Designing a nanobody against a Rhizobium quinol monooxygenase

The target is a quinol monooxygenase from an unclassified Rhizobium, or possibly one domain of it: MKRPYKFIVTIELVPGTRDEILARAPDVQARTRAETGCLSYDCFTCTDDPNRLVFVEAWRDETAYAEHLLQEHTQRFLEFYEPFHRSFIFETITADT

The starting nanobody, numbered sequentially along its chain, is: QVQLQESGGGLVQPGGSLRLSCAASGDIADIFLAGWYRQAPGHQRELVAVKLEGTKGLYTESVKGRFTISRDNARKMVYLQMNSLKPEDTAVYYCNADIQLPGAPAGVFYDYWGQGTQVTVSS

Computed backbone of the complex, before any changes:
């Protein structure tokens, strides 16, 4: 039985870049949610830190996430924000057995 | 201090092979996700191969069947075997990895990039 791959991605932004990234978030969410292996994909902002974004993601398995990385919309978004982030922390969520 | 360093690039004839290596130096606990990107002059950077621990590698269409990504966690190495090279494969190749630092909570990874290694396939 395969367990879903669930994780949180926390991104610290270069100041002044938030609105440009958020303008793209609805499209990235819609395209990502349409991928066969996507269970959920949501972008969140921090109420008191304008330079912190959080993505909460769930994928059917590891392969589905790897396929997501190969998608054109994924690569365009990652390349776009690459110069605007200061840190990227990937945190897996593991369910109890 | 963690650093990624690529090696194994160079000049090769069409149809030839190269093996790229990416060494994770410094004190690390684990590598979760590894990928190889490339960028040719005048082109956007593209992901060509990606592999999570315990899974098969996945590849962009233009390199399927020719390139193989692999990992050696004991040696903290990531590899890209490139066979049947074409002039279109000429690019700077970058290693990218999500790395668990010693003492970090389970499942927490930080993203690192290497500096790149040049691959030139002469016609």
């Amino acid at each position: 039985m395969k367990r879903p791959y669930k994780f949180i991605v926390t991104i610290e932004l270069v100041p002044g870049t938030r609105d440009e990234i958020l303008a793209r978030a609805p499209d990235v969410q819609a395209r990502t949610r349409a991928e066969t292996g996507c269970l959920s994909y949501d972008c969140f902002t921090c109420t008191d830190d304008p330079n912190r974004l959080v993505f909460v993601e769930a994928w059917r398995d590891e392969t589905a996430y790897a396929e997501h990385l190969l998608q054109e919309h994924t690569q365009r978004f990652l390349e776009f924000y690459e110069p605007f982030h200061r840190s990227f922390i990937f945190e897996t969520i593991t369910a109890d057995t | 201090q963690v650093q990624l360093q690529e090696s194994g690039g160079g000049l090769v004839q069409p149809g030839g092979s190269l093996r790229l290596s990416c060494a994770a130096s410094g004190d690390i606990a684990d590598i979760f996700l590894a990928g190889w990107y490339r960028q040719a002059p005048g082109h956007q950077r593209e992901l060509v191969a990606v592999k999570l621990e315990g899974t098969k590698g996945l590849y962009t269409e233009s390199v399927k069947g020719r390139f193989t990504i692999s990992r050696d966690n004991a040696r903290k190495m990531v590899y890209l075997q490139m066979n049947s090279l074409k002039p279109e494969d000429t690019a700077v190749y970058y290693c990218n990895a999500d790395i668990q630092l010693p003492g970090a909570p389970a499942g927490v990874f930080y993203d690192y990039w290497g500096q790149g290694t040049q691959v030139t396939v002469s016609s």

Every structure and every verdict on binding here comes from prediction, not measurement.

What does F32Y+D98V+F109L+Y110N do to the starting design? The binder's Phe32 in CDR1 and Phe109 in CDR3 rest on the target's Phe90, which Asp98 grazes. Phe109 also hydrogen-bonds to that residue's backbone, and Tyr110 lies against the target's Ile89. The modelled interface holds about level, so the start remains the running best. Tyr32 gains a hydrogen bond to the target's Tyr5, while Leu109 loses the backbone bond, and such gains and losses may cancel.

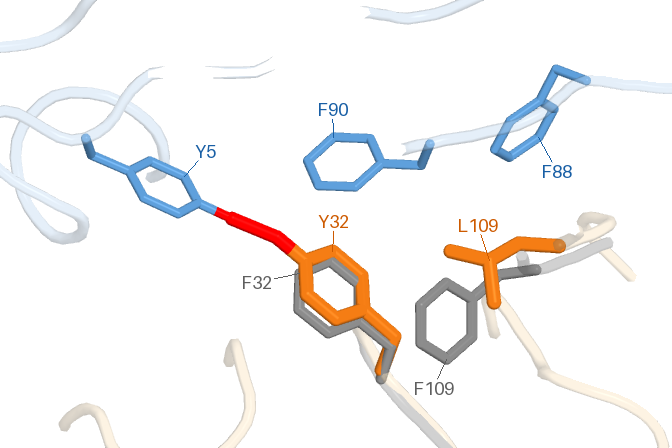
F109L and F32Y near the target's Tyr5, Phe88 and Phe90, with the old binder laid onto the new pose, old side chains gray, new ones orange and target residues blue. Throughout, dashed lines are the polar contacts of just the one model drawn; the discussion ignores those that don't recur across predictions.

How does L58W fare? The binder's Leu58, in CDR2, nestles against Thr63, Ala66, Glu67 and Leu70 on a target helix. The modelled interface deteriorates sharply, and no reliable placement of the binder emerges. Tryptophan is probably too bulky for this spot.

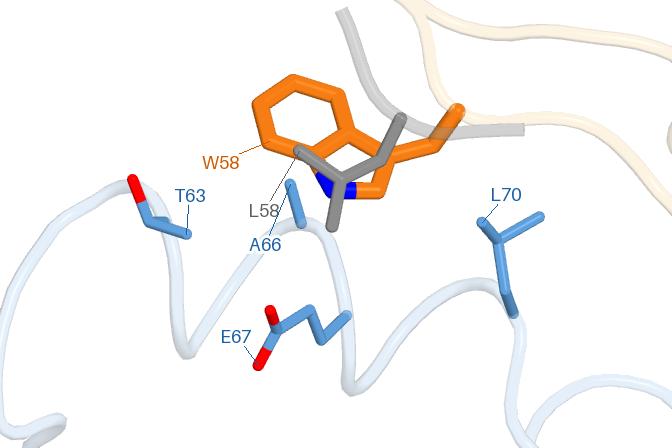
L58W beside the target's Thr63, Ala66, Glu67 and Leu70.

What about L33W+V50Y+D98L+F109I? The binder's Leu33 touches the target's Tyr65, Val50 covers its Ala66 and Leu70, and Asp98 and Phe109 meet its Phe90. The modelled interface deteriorates severely. With no trustworthy pose to inspect, crowding of the helix by the new rings is only one possible cause.

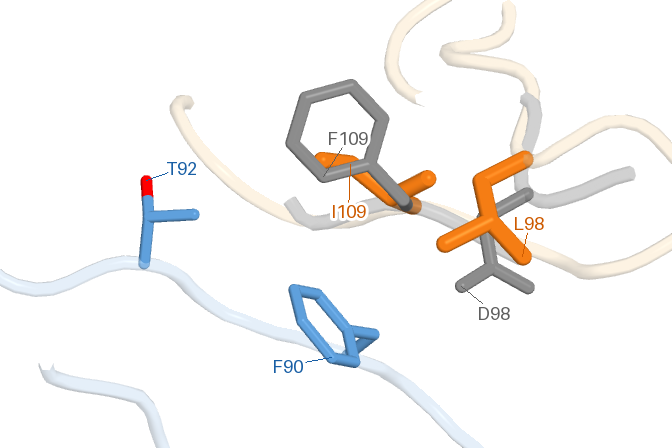
F109I and D98L near the target's Phe90 and Thr92.

Where does F32T+V50L+L58Y+V108I lead? The binder's Phe32 contacts the target's Phe90, Val50 and Leu58 share the helix, and Val108 leans on the target's Glu91. This mutant's modelled interface deteriorates greatly, and its position is uncertain. Tyr58 may repeat tryptophan's problem of bulk, though the other changes could contribute.

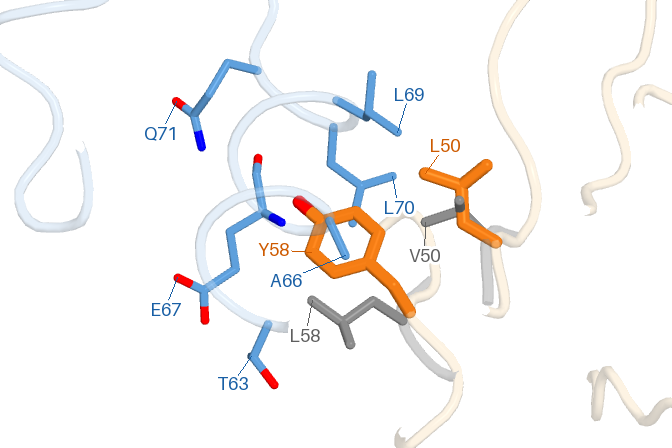
L58Y and V50L, laid onto the earlier pose, near the target's Ala66, Leu69 and Leu70.

What happens with V50P+L58G? Both original binder side chains cover the target's Ala66 and Leu70. The modelled interface deteriorates steeply, leaving no dependable pose. Glycine removes a side chain and proline restricts the backbone, so lost packing or a distorted CDR2 could be responsible.

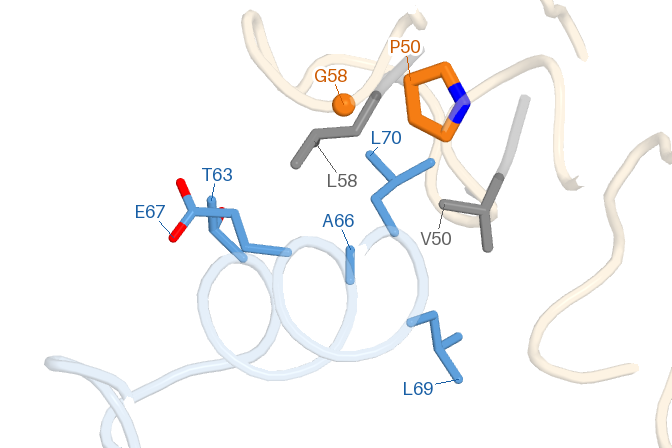
L58G and V50P, laid onto the earlier pose, near the target's Ala66, Glu67 and Leu70.

How does L58I+D98E+G107R+V108I compare? The binder's Leu58 sits on the helix, Asp98 brushes the target's Phe90, Gly107 hydrogen-bonds to its Thr92, and Val108 touches its Glu91. The modelled interface deteriorates by a wide margin. The binder finds no convincing placement, so contacts cannot reveal which change matters.

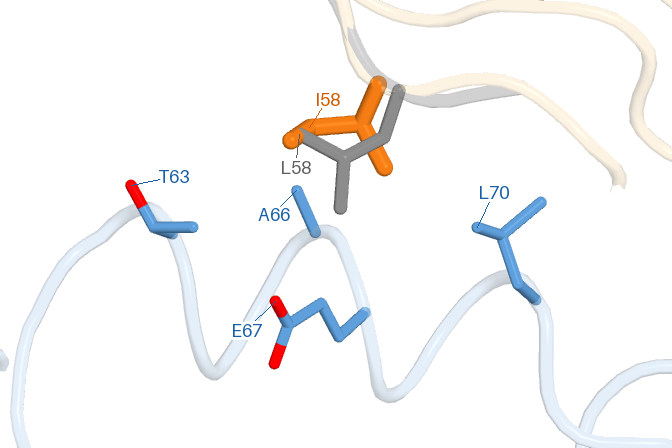
L58I beside the target's Thr63, Ala66, Glu67 and Leu70.

What comes of D111R? The binder's Asp111, in CDR3, lies against the target's Phe88. The modelled interface improves, and this mutant becomes the running best. Arg111 keeps that contact, and the framework's Leu47 gains a backbone hydrogen bond to the target's Gln75. Arginine can lie along an aromatic ring, and its positive charge probably suits a surface bearing the target's Glu79 and Glu82.

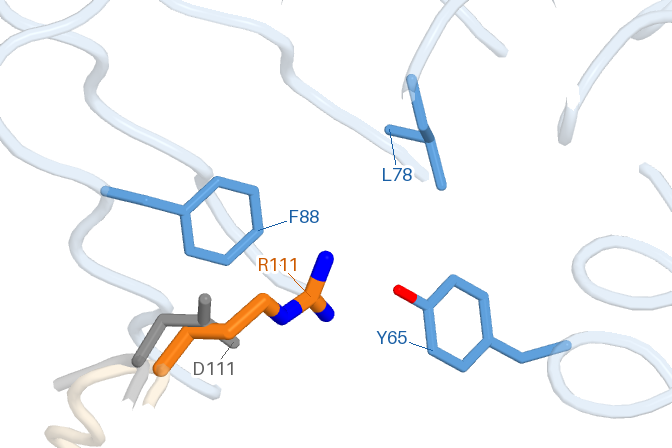
D111R near the target's Tyr65, Leu78 and Phe88.

What does F109N+R111G do to this design? The binder's Phe109 packs against the target's Phe90 and Thr92, and Arg111 against its Phe88. The modelled interface deteriorates drastically, with no credible pose. Shrinking both side chains probably leaves the aromatic patch on the target's strand poorly covered.

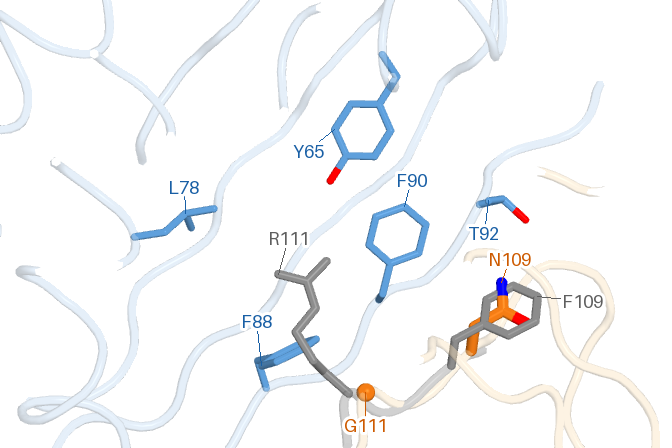
F109N and R111G near the target's Phe88, Phe90 and Thr92.

And F32I+L33D+L52M+G107Q? In the running best, Phe32 touches the target's Tyr5 and Phe90, Leu33 its Tyr65 and Leu69, and Leu52 its Tyr5, Glu62 and Ala66, while Gly107 bonds to its Thr92. The modelled interface is essentially unchanged, and the changes are set aside. Ile32 and Asp33 largely let go, but Met52 reaches the target's Tyr65 and Gln107 adds packing against its Thr92, perhaps compensating.

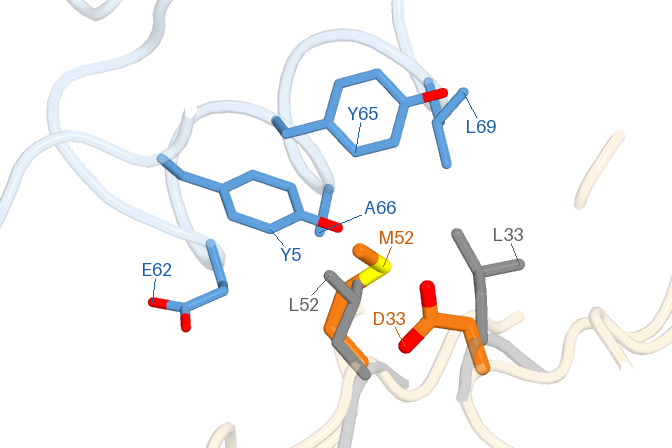
L52M and L33D near the target's Tyr5, Glu62, Tyr65, Ala66 and Leu69.

Which way does V50I+F109L go? The binder's Val50 rests on the target's Ala66, and Phe109 pairs backbone to backbone with its Phe90. The modelled interface deteriorates. Ile50 adds the target's Leu69 and Leu70, and Leu109 shifts its backbone bond to the target's Phe88, but the binder's Phe32 and Leu52 lose the target's Tyr5. Extra packing in one place may cost the fit in another.

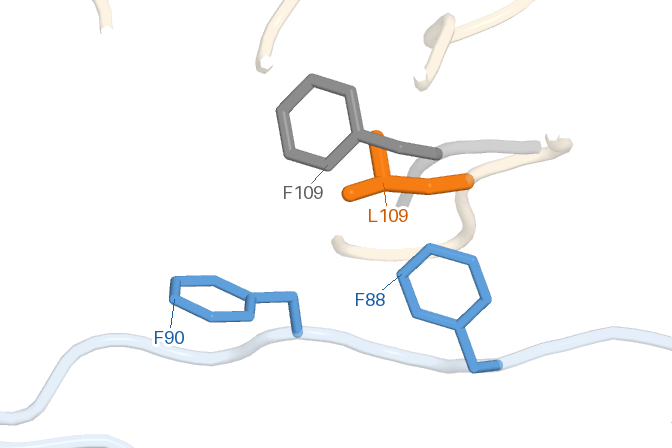
F109L near the target's Phe88 and Phe90, with the old binder laid onto the new pose.

How about F109E+Y110I? These binder positions cover the target's Phe90 and Thr92, and its Ile89, respectively. Here the modelled interface deteriorates. Glu109 keeps the backbone bond and the contact with the target's Phe90 but loses its Thr92, and Ile110 only skims its Phe88. Thinner coverage and a charge against a nonpolar ring are plausible costs.

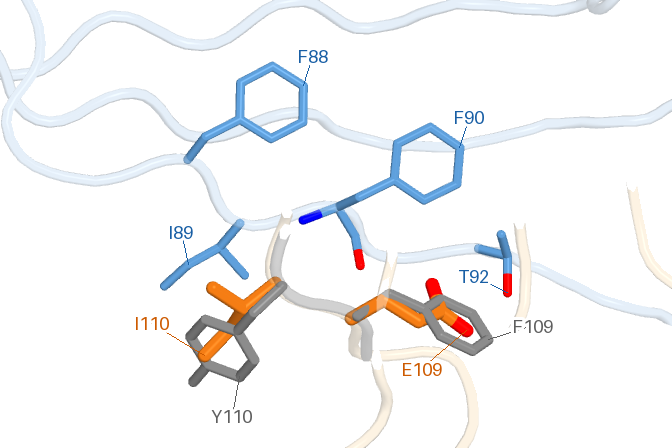
F109E and Y110I along the target's Phe88, Ile89, Phe90 and Thr92.

What follows from L58V+G107F? The binder's Leu58 spans the helix from the target's Thr63 to Leu70, and Gly107 bonds to the target's Thr92. The modelled interface stays much the same, so the running best stands. Val58 gives up the target's Thr63 but holds the remaining helix contacts, and Phe107 bonds to the backbone of the target's Phe90. A smaller branched residue seems tolerable at 58.

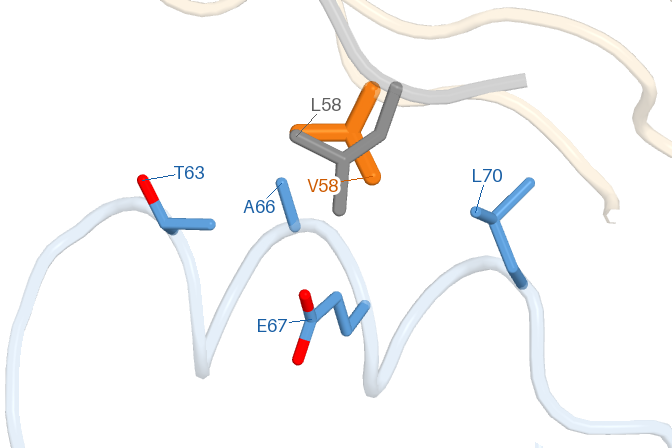
L58V beside the target's Thr63, Ala66, Glu67 and Leu70.

What does L33H+L58W+Y110W+R111W bring? The binder's Leu33 and Leu58 contact the helix, while Tyr110 and Arg111 contact the target's Ile89 and Phe88. The modelled interface deteriorates heavily, and the binder cannot be placed with confidence. L58W was similarly damaging alone, so little can be learned about its companions.

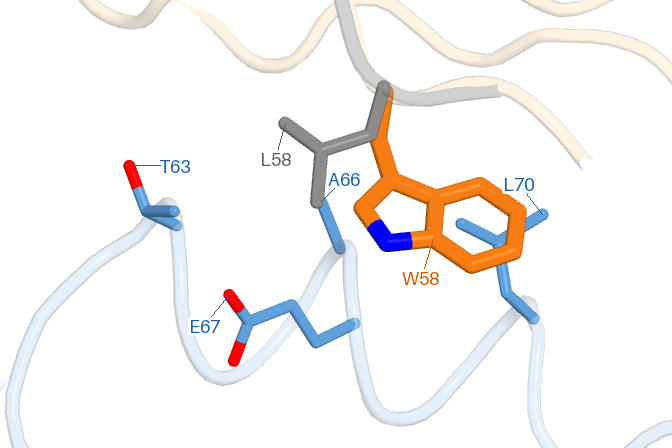
L58W, laid onto the earlier pose, beside the target's Thr63, Ala66, Glu67 and Leu70.

How does F32Y+L52N+V108A+Y110D turn out? The binder's Phe32 and Leu52 share the target's Tyr5, while Val108 and Tyr110 touch its Glu91 and Ile89. A large deterioration of the modelled interface follows, with no settled pose. Tyr32 was tolerated in an earlier mutant, so suspicion leans toward the packing surface removed at the other positions.

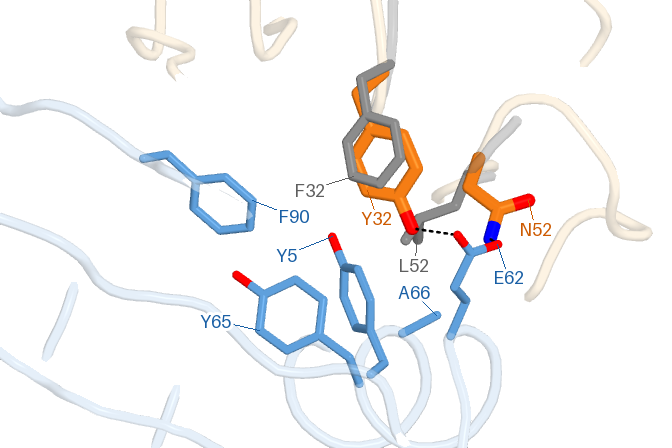
F32Y and L52N near the target's Tyr5, Glu62, Tyr65, Ala66 and Phe90.

What is the effect of F32L+K56E? The binder's Phe32 touches the target's Tyr5 and Phe90, whereas Lys56, in CDR2, has no lasting contact. The modelled interface improves, and both changes enter the running best. Leu32 keeps only the target's Phe90, Glu56 stays clear, and the binder's Gly107 loses a hydrogen bond. These contacts do not explain the gain, and neither change can be credited alone.

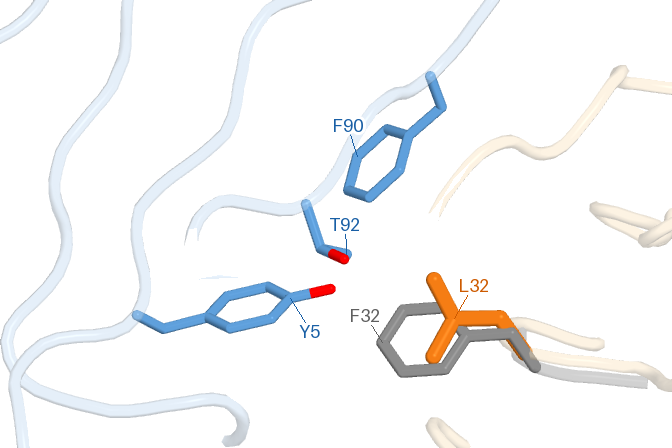
F32L near the target's Tyr5, Phe90 and Thr92.

Where does L58V+F109Y leave things? The binder's Leu58 lies on the helix, and Phe109 packs against and bonds to the target's Phe90. The modelled interface barely moves, and neither change is kept. Val58 again releases the target's Thr63. CDR3 slides along the strand, with Tyr109 bonding to the target's Phe88 and Gly107 to its Phe90, apparently an equally acceptable pairing.

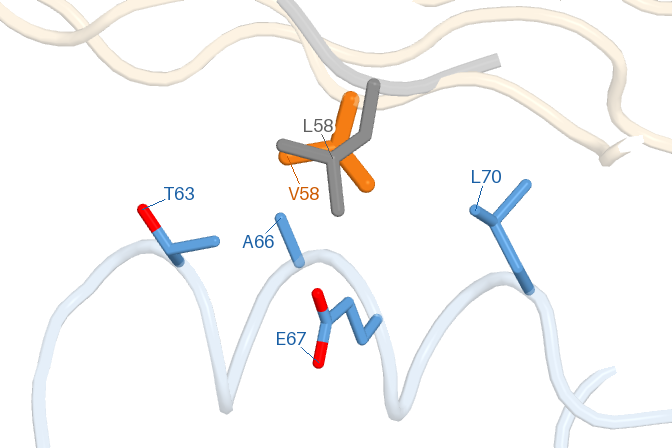
L58V against the target's Thr63, Ala66, Glu67 and Leu70.

What about V50E+Y59F+F109Y+Y110N? The binder's Val50 sits on the target's Ala66, Tyr59 grazes its Leu70, and Phe109 and Tyr110 meet its Phe90 and Ile89. The modelled interface deteriorates sharply, and no pose can be trusted. Tyr109 and Asn110 have each appeared in neutral mutants, making Glu50, a charge against a nonpolar patch, a reasonable suspect.

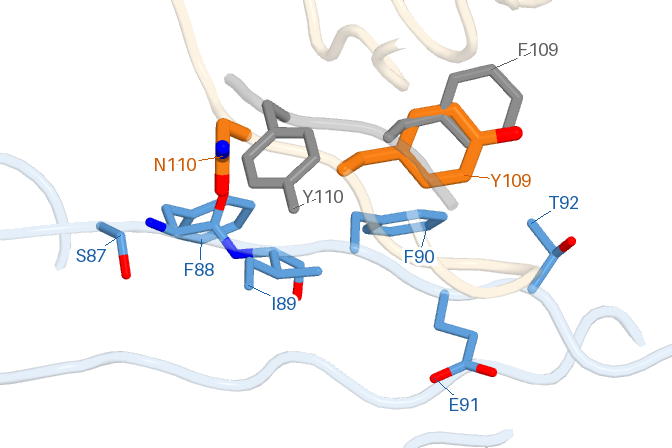
F109Y and Y110N, laid onto the earlier pose, along the target's Ser87 to Thr92.

How does L58T+L101P+V108T+F109Y fare? The binder's Leu58 contacts the helix, Leu101 in CDR3 has no stable partner, Val108 touches the target's Glu91, and Phe109 pairs with its Phe90. The modelled interface improves, making this the running best. Thr58 holds the target's Ala66, Glu67 and Leu70, Thr108 only brushes the strand, and Tyr109 covers the target's Phe88 and Phe90 as CDR3 slides again. That slide brought no gain with L58V+F109Y, so the threonines or Pro101, which might stiffen the loop without touching the target, probably contribute.

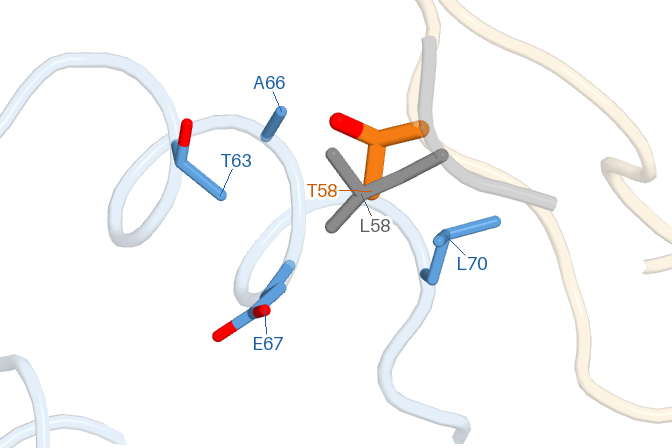
L58T beside the target's Thr63, Ala66, Glu67 and Leu70.

What happens with L32I+T58N+G107D+Y109Q? The binder's Leu32 and Tyr109 cover the target's Phe88 and Phe90, Thr58 holds the helix, and Gly107 bonds to the backbone of the target's Phe90. The modelled interface deteriorates greatly. Ile32 disengages, Asn58 retains only the target's Ala66, and Asp107 brings its negative charge near the target's Glu91. The backbone bonds at 107 and 109 vanish, so lost strand pairing, thinner packing and repulsion likely combine.

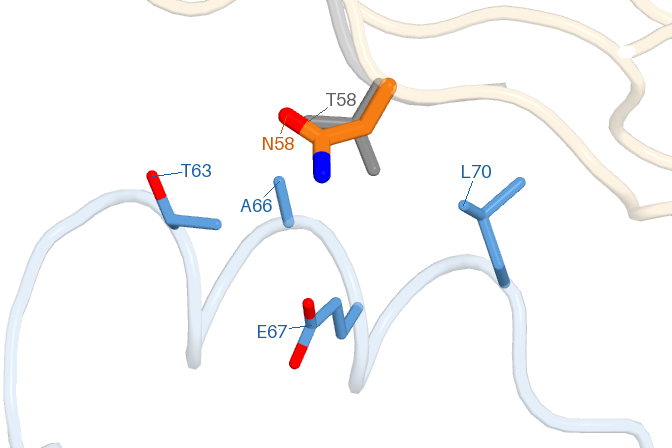
T58N beside the target's Thr63, Ala66, Glu67 and Leu70.

The best design overall carries F32L+K56E+L58T+L101P+V108T+F109Y+D111R, and its confidently modelled interface improves greatly on the start: QVQLQESGGGLVQPGGSLRLSCAASGDIADILLAGWYRQAPGHQRELVAVKLEGTEGTYTESVKGRFTISRDNARKMVYLQMNSLKPEDTAVYYCNADIQPPGAPAGTYYRYWGQGTQVTVSS

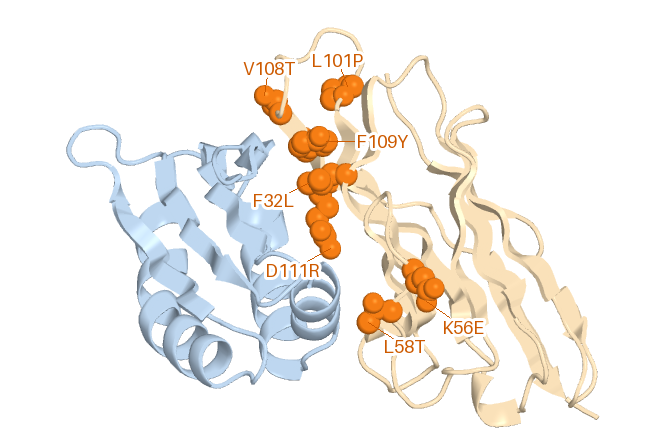
The final complex, with the target pale blue, the binder pale orange and side chains that differ from the start as orange spheres.

The predictions favor a binder that grips both a helix and a strand of this target. On the helix, the target's Ala66, Leu69 and Leu70 suit compact, uncharged side chains: the binder's Leu47 and Val50, and threonine, valine or leucine at 58. The binder's Leu33 and Leu52 extend this packing. On the strand, the predictions favor backbone pairing through the binder's Gly107 and Tyr109, with an aromatic ring at 109 and leucine at 32 covering the target's Phe88 and Phe90, and Tyr110 lying alongside. Arginine at 111 is the only gain traced to a single change, and in the final model it forms a salt bridge with the target's Glu82, which also hydrogen-bonds to the binder's Trp113.

The clearest thing to avoid is tryptophan at binder position 58. With less certainty, since the changes came in groups, the predictions also disfavor replacing Val50, putting a polar nonaromatic residue at 109, and placing an acid at 107 beside the target's Glu91.